Engineer: The target is a UspA domain-containing protein, and the site is an exposed strand with a helix and loop beside it. We start from a 75-residue minibinder.

Target: MGQVSRATGRKDDAEVIAVVGHPDLSGSTLELVEEELRSRLASFAKAGKAGLVRAGKGVPVAFGRAARKAGLALVTVLPSHHSVPAHLPEPDRKAAGELLLLSEQVRLMEYDLDDRGACVATDESLLRSCEHVLVVWDGSPSNGRDATAHLVAYARSHGIDVEVLWPSGAVRHRSLPA

Starting binder: MSEELKKIIAKIIKAFLENFGFEVIEIKEKVNDDDDDDDDDYIYPIEDEDLVLEIYVKNEDGDLYPLKMFGRRIK

Structure prediction before any mutation:
């Protein structure tokens, strides 16, 4: 008996796959991540699902590129202030520009990009819209610049299916300040 | 939301997209005057209070394509 979250109408067609992950991966690791994502996303695309990503450099861009190659429709979330896009610092602007080109839809959400708590809360909100999240994560704990482990725990505690990706040969590479 | 405020928002969004090199041809507001009958056109759920814009841009090859942008109104 199909009782649960599918009691009212659209089933599976509304399912969105989120991505989160480590913020400071090397370019070589990001290439590995993109390829593994492309391979993983093919079945989700075939099932008619779409991708959801909060704009940012690194994993979000790798996800967007992989989604395009796999045929997965993409929704990108941008920070907004009073219903208009918020100012983005230069590295985030470049990433946002690429993601805009890769996206079919853009969702503006009210949060302060400079407030880490607001960014984490936004990621938590996106996860609650999804049944499944792909997490680019080496298993390490969260810190002041990396909430990945926290978001994994959050997703699991809310019954969201967590799939961890860490390609063979991937390394955590300390990103230097720009 | 007043029509004047919506026009101001659309101009800001146009300028925002132009900073990324998009050539913005037209911005239309999608009017949400009924309850949604079918949201096949929207991947992420739209709420009644969202302002929904369909934005027609040209890529570098000159092809026209739509980009949908929507977000929760604050006031």
């Amino acid at each position: 008996m199909g009782q649960v979250s599918r009691a009212t109408g659209r089933k599976d067609d509304a399912e969105v796959i989120a991505v989160v992950g480590h913020p400071d991966l090397s370019g070589s690791t990001l290439e590995l991540v993109e390829e593994e994502l492309r391979s993983r996303l093919a079945s989700f695309a075939k099932a008619g699902k779409a991708g959801l990503v909060r704009a940012g450099k690194g994993v979000p861009v790798a996800f967007g590129r992989a989604a395009r190659k796999a045929g997965l429709a993409l929704v990108t979330v941008l920070p907004s202030h009073h219903s208009v896009p918020a100012h983005l610092p230069e590295p985030d602007r470049k990433a946002a520009g690429e993601l805009l080109l890769l996206s079919e839809q853009v969702r503006l959400m009210e949060y302060d990009l400079d407030d880490r708590g607001a960014c984490v809360a936004t990621d938590e909100s996106l996860l609650r819209s999804c049944e499944h999240v792909l997490v680019v994560w080496d298993g390490s704990p969260s810190n002041g610049r990396d909430a990945t482990a926290h978001l994994v725990a959050y997703a699991r505690s809310h019954g969201i299916d967590v799939e961890v990706l860490w390609p063979s040969g991937a390394v955590r590479h300390r990103s230097l300040p720009a | 939301m007043s029509e004047e405020l919506k026009k101001i928002i659309a101009k800001i969004i146009k300028a925002f997209l132009e900073n990324f090199g998009f050539e913005v041809i037209e911005i239309k507001e999608k009017v949400n005057d009924d309850d949604d009958d079918d949201d096949d056109d929207y991947i992420y759920p739209i709420e009644d209070e969202d302002l929904v814009l369909e934005i027609y841009v040209k890529n570098e090859d000159g092809d026209l394509y739509p980009l949908k942008m929507f977000g929760r109104r604050i006031k």

Analyst: Every structure and outcome here is computed, and none is measured in an experiment. The binder's third strand pairs with the target's backbone at V106 and L108. Its first helix lies across target V84, P85 and the helix around L100, while a loop carrying binder I43 and Y44 covers target A50, L52 and V75.

Engineer: What comes of F22W, D39E and I74P together?

Analyst: Predicted affinity rises sharply, making this mutant the incumbent, the design that further mutations build on. In the binder's loops, W22 keeps target L101 but loses L100, and position 74 moves from target H82 to S83. E39, in the second helix, grazes target R10, where D39 had no lasting partner. The binder also shifts, so no single mutation can take the credit.

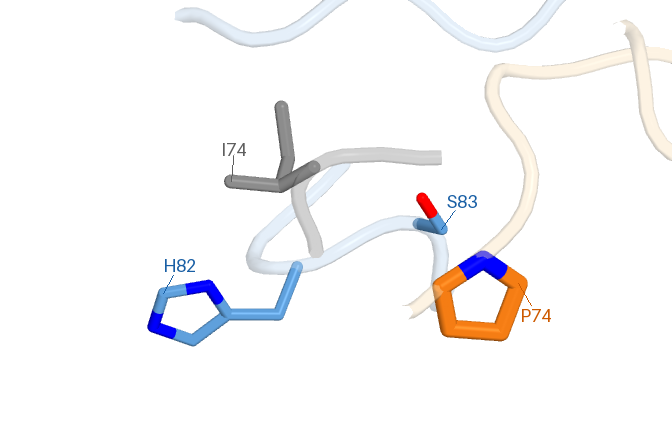
I74P near target H82 and S83, with the old binder laid onto the new pose, the old side chain gray, the new one orange and target residues blue. Dashes in these pictures mark polar contacts in a single prediction; a bond that most other predictions lack is treated as absent in the text.

Engineer: And P74T on that incumbent?

Analyst: Predicted affinity falls steeply, so P74 stays. Proline rests against target S83, whereas threonine finds no stable contact. Proline's ring restricts the backbone, which may hold the binder's tail against this target loop.

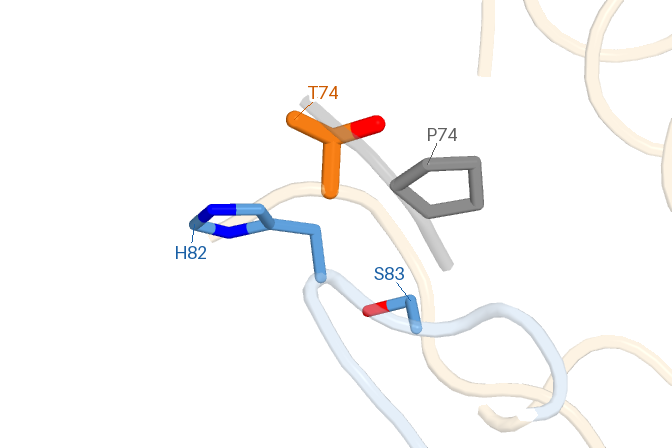
P74T beside target H82 and S83.

Engineer: What about I43L with L67F?

Analyst: Predicted affinity is essentially unchanged, and neither is kept. Leucine preserves the binder loop's contacts with target A50, V75 and Q105, losing only E104. On the third strand, position 67 trades target L100 for E104. Both hydrophobic swaps appear tolerated.

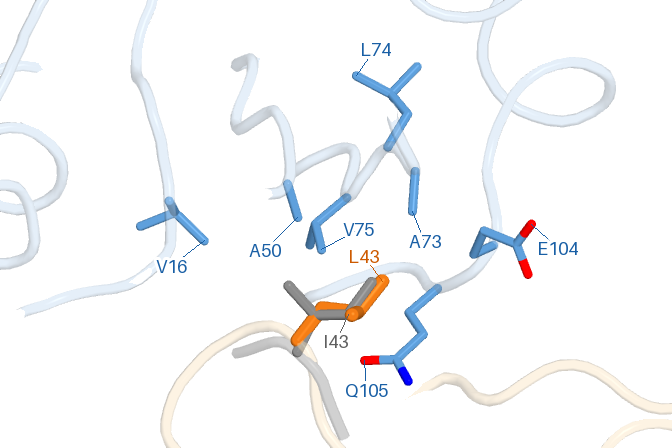
I43L among target V16, A50, A73, L74, V75, E104 and Q105.

Engineer: How do F16W and M69N fare?

Analyst: They bring a large fall in predicted affinity and are dropped. In the first helix, W16 keeps most of phenylalanine's neighbours, exchanging target L100 for L78. On the third strand, M69 lay against target P85, V106 and L108, and the shorter, polar asparagine holds none of them. Losing that nonpolar cover is a plausible cause, though tryptophan's bulk may contribute.

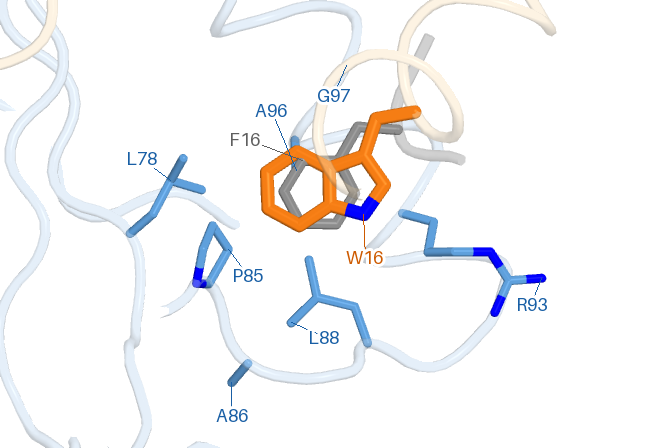
F16W with target L78, P85, L88, R93 and A96.

Engineer: Suppose we combine P45K, D50G and R73Y.

Analyst: Predicted affinity falls far below the incumbent's, which keeps its place. Target R107 loses both a backbone hydrogen bond from binder loop residue P45 and a salt bridge from D50 on the second strand. Binder Y73 sits more fully against target S83 than arginine did, apparently without compensating. Glycine might also loosen the strand.

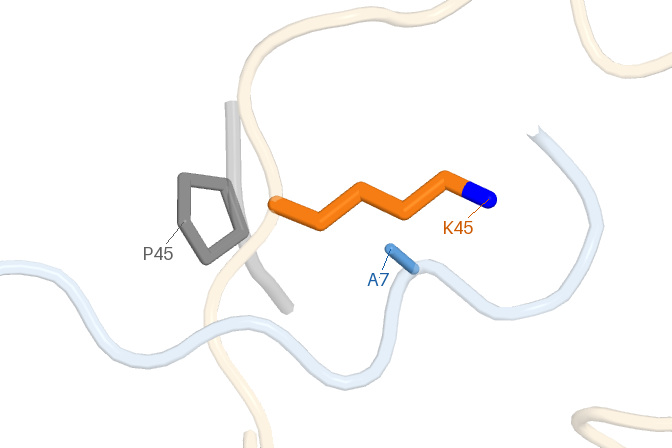
P45K with target A7.

Engineer: What happens with E18R, Y44K and K68E?

Analyst: Predicted affinity falls, and the mutant is set aside. Binder Y44 covered target L52, V75, R107 and M109 and hydrogen-bonded to Q105 and S129; lysine merely brushes the like-charged R107. In the first helix, R18 gives up a salt bridge to target R93, though it also removes a like-charge pairing with E90. Binder E68 adds hydrogen bonds to target E104 and Q105, but the losses seem to outweigh them.

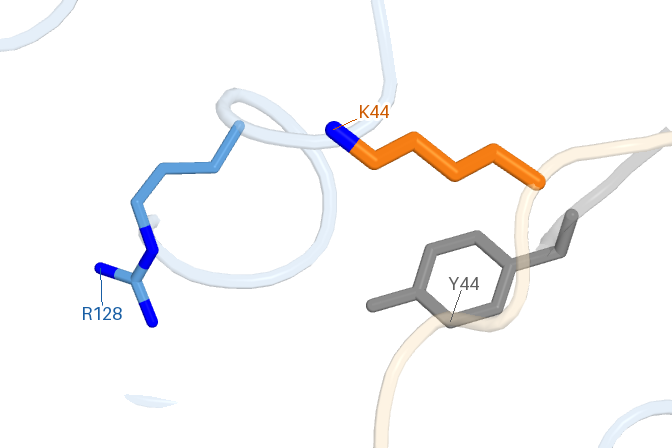
Y44K with target R128, the old binder laid onto the new pose.

Engineer: And L5I alone?

Analyst: Predicted affinity holds level, so L5 remains. Either side chain at this first-helix position only skims target V84, probably too lightly for its shape to matter.

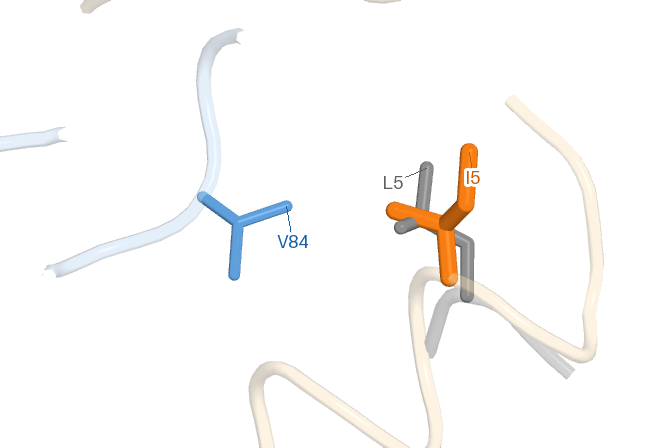
L5I beside target V84.

Engineer: What does F70N do?

Analyst: Predicted affinity rises, and this becomes the incumbent. Phenylalanine on the third strand leaned on target Q105 and R107. Asparagine instead hydrogen-bonds to Q105, while the backbone pairing with target V106 and L108 persists. A small amide plausibly suits these polar neighbours better than a ring. The first helix also resettles on target L78, V84 and P85, but it does so in neutral and losing mutants too, so that explains little.

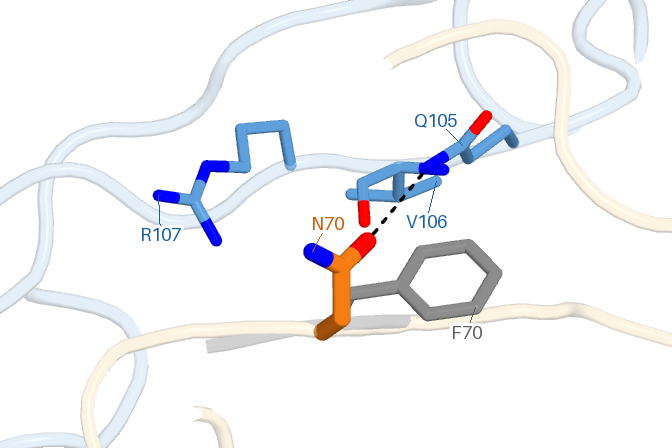
F70N against target Q105, V106 and R107.

Engineer: From there, what about Y44W and Y65K?

Analyst: There is little change in predicted affinity, and neither carries forward. Binder W44 gains target V16 but loses M109 and the hydrogen bond to S129. On the third strand, K65 still touches target L101 and adds a hydrogen bond to the S103 backbone. Gains and losses may cancel.

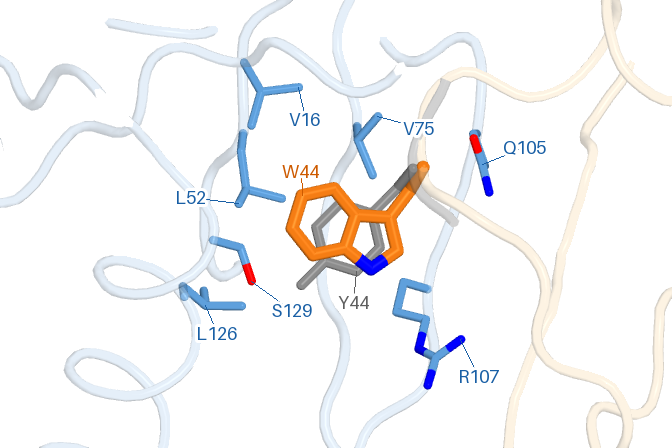
Y44W among target V16, L52, V75, Q105, R107 and S129.

Engineer: How does N70H compare?

Analyst: Predicted affinity falls heavily, so N70 stays. Histidine maintains the strand pairing but lies against target R107 without the hydrogen bond to Q105. The binder shifts, and its F20, W22 and Y44 each lose a contact. Both rings tried here trail asparagine, which suggests that size and bonding geometry matter more than polarity alone.

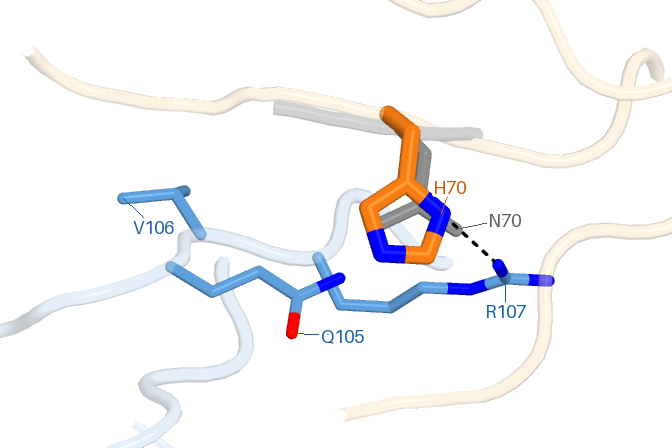
N70H against target Q105, V106 and R107.

Engineer: Take I43M, Y44Q and K68Y together.

Analyst: The fall in predicted affinity is large, and the incumbent stands. Binder M43 keeps target V75 and reaches R107, but loses A50, E104 and the backbone hydrogen bond to Q105. Q44 retains none of tyrosine's contacts, while Y68 still pairs with target V106. The loop's lost grip on a hydrophobic patch is the likeliest cause, although binder N70 also loses its bond to target Q105.

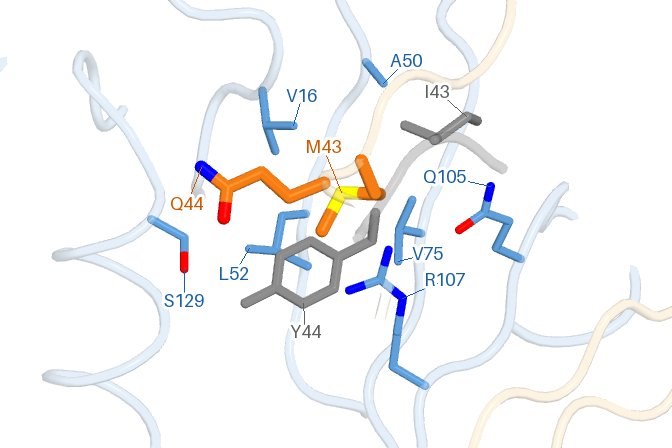
I43M and Y44Q with target V16, A50, L52, V75, Q105, R107 and S129.

Engineer: What is the effect of L17F?

Analyst: Predicted affinity hardly moves, and L17 is retained. Despite its larger ring, phenylalanine at this first-helix position only grazes target L100, just as leucine does.

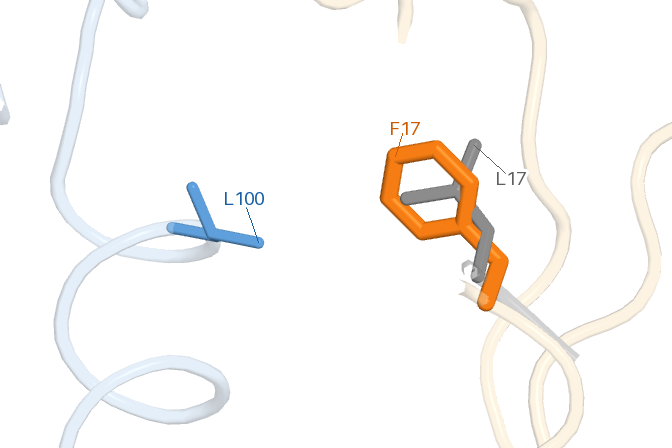
L17F beside target L100.

Engineer: And Y44L with Y65F?

Analyst: With this pair predicted affinity rises, and both join the incumbent. Binder L44 gives up target L52, R107, M109 and S129, keeps V75 and the backbone bond to Q105, and gains V16. Its neighbour I43 now reaches target A73. Binder F65 sheds a hydroxyl and stays on target L101. A compact nonpolar side chain may seat the loop better despite touching less, but the two mutations' effects cannot be separated.

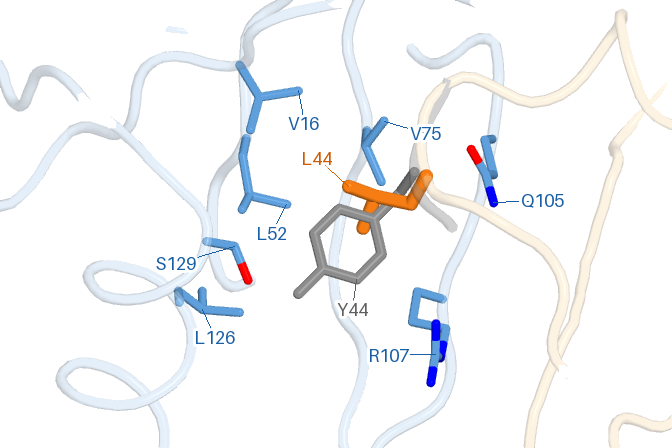
Y44L among target V16, L52, V75, Q105, R107 and S129.

Engineer: What about N19S plus L67F?

Analyst: Predicted affinity stays about the same, so neither is adopted. Position 19 in the first helix bonds to target R93 through its backbone, which serine does too. Binder F67 leaves target L100 for E104 and V106, and binder K68 gains a backbone bond to E104, with no evident net benefit.

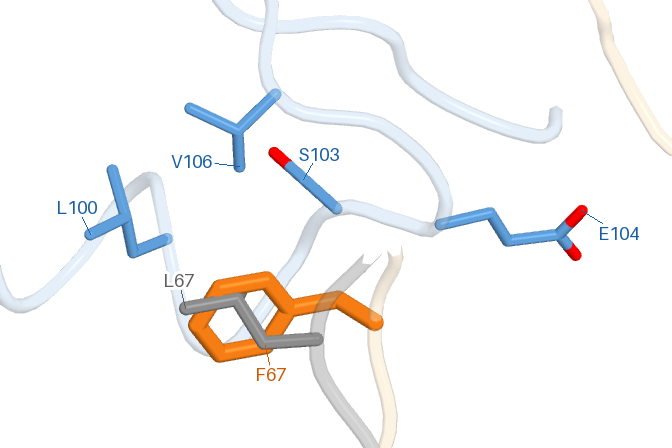
L67F with target L100, S103, E104 and V106.

Engineer: How do I12P, F20L and N59Q turn out?

Analyst: They leave predicted affinity roughly level and the incumbent in place. In the first helix, P12 still meets target V84, while L20 keeps target R93 but loses A96, G97 and L100. On the second strand, Q59 settles more fully on target L101. Lost packing and a proline within a helix would usually cost something, and the contacts do not clearly explain this tolerance.

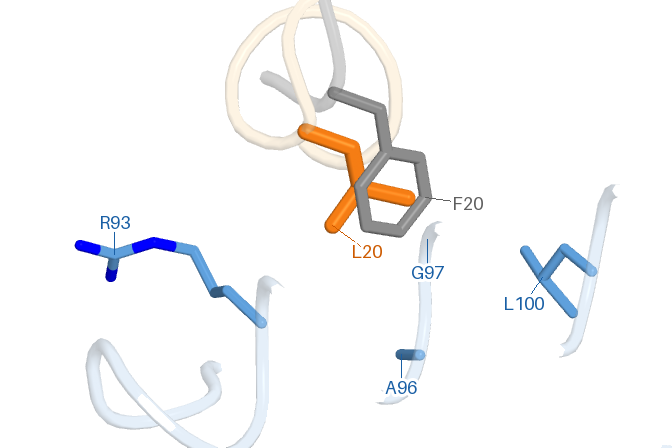
F20L beside target R93, A96, G97 and L100.

Engineer: What follows from F65D, M69W and N70P?

Analyst: Predicted affinity falls a long way, and the mutant is discarded. All three sit on the third strand. Charged D65 loses target L101, and W69 leaves target V106 and L108 for L101. P70 loses the bond to target Q105 and the pairing with V106 and L108. Proline has no backbone NH to donate, so broken pairing is a likely contributor.

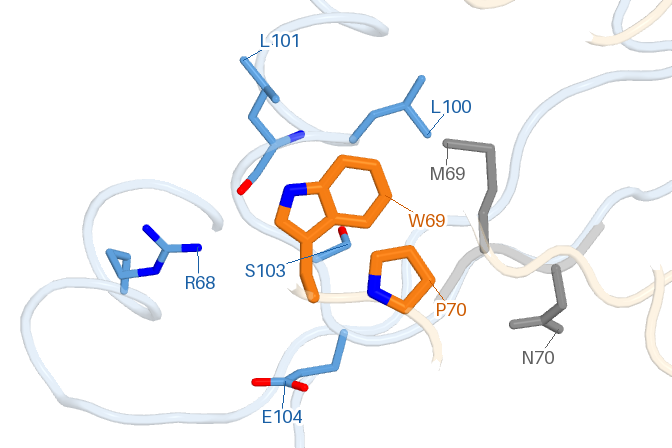
M69W and N70P with target R68, L100, L101, S103 and E104, the old binder laid onto the new pose.

Engineer: Which design is best overall?

Analyst: It is the incumbent carrying F22W, D39E, Y44L, Y65F, F70N and I74P. Its predicted affinity is far above the starting binder's, and its interface is modelled with confidence.

Final binder: MSEELKKIIAKIIKAFLENFGWEVIEIKEKVNDDDDDDEDDYILPIEDEDLVLEIYVKNEDGDLFPLKMNGRRPK

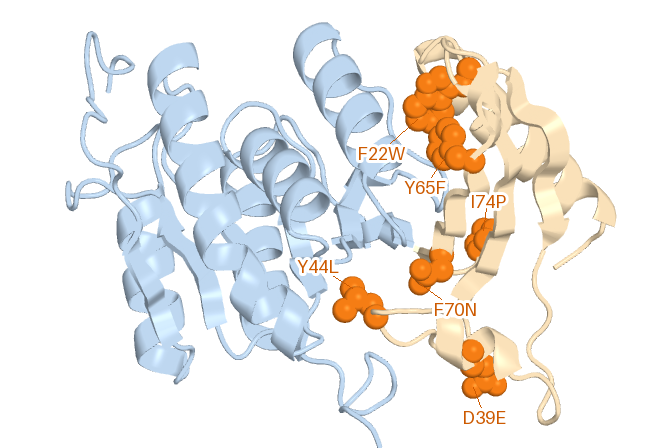
The final complex, with the target pale blue, the binder pale orange and side chains that differ from the start as orange spheres.

Engineer: So what does this target want from a binder?

Analyst: The predictions favor a strand that pairs with target V106 and L108 through binder positions 68 and 70. Single mutations give the clearest support to asparagine at 70, bonding to target Q105, and to proline over threonine at 74, beside target S83.

Combined mutations suggest nonpolar side chains around that strand: binder M69 on target V106 and L108, binder I43 and L44 on the patch around target V75, and binder W22 and F65 on target L101. Binder F16 seats the first helix on target L78, P85 and L88, while positions 5, 12, 17, 19, 20 and 67 tolerate the swaps tried.

The predictions disfavor aromatic rings at 70. Less certainly, since these changes come in groups, they argue against proline at 70, lysine or glutamine at 44, asparagine or tryptophan at 69, aspartate at 65, and removing the binder's polar partners for target R107.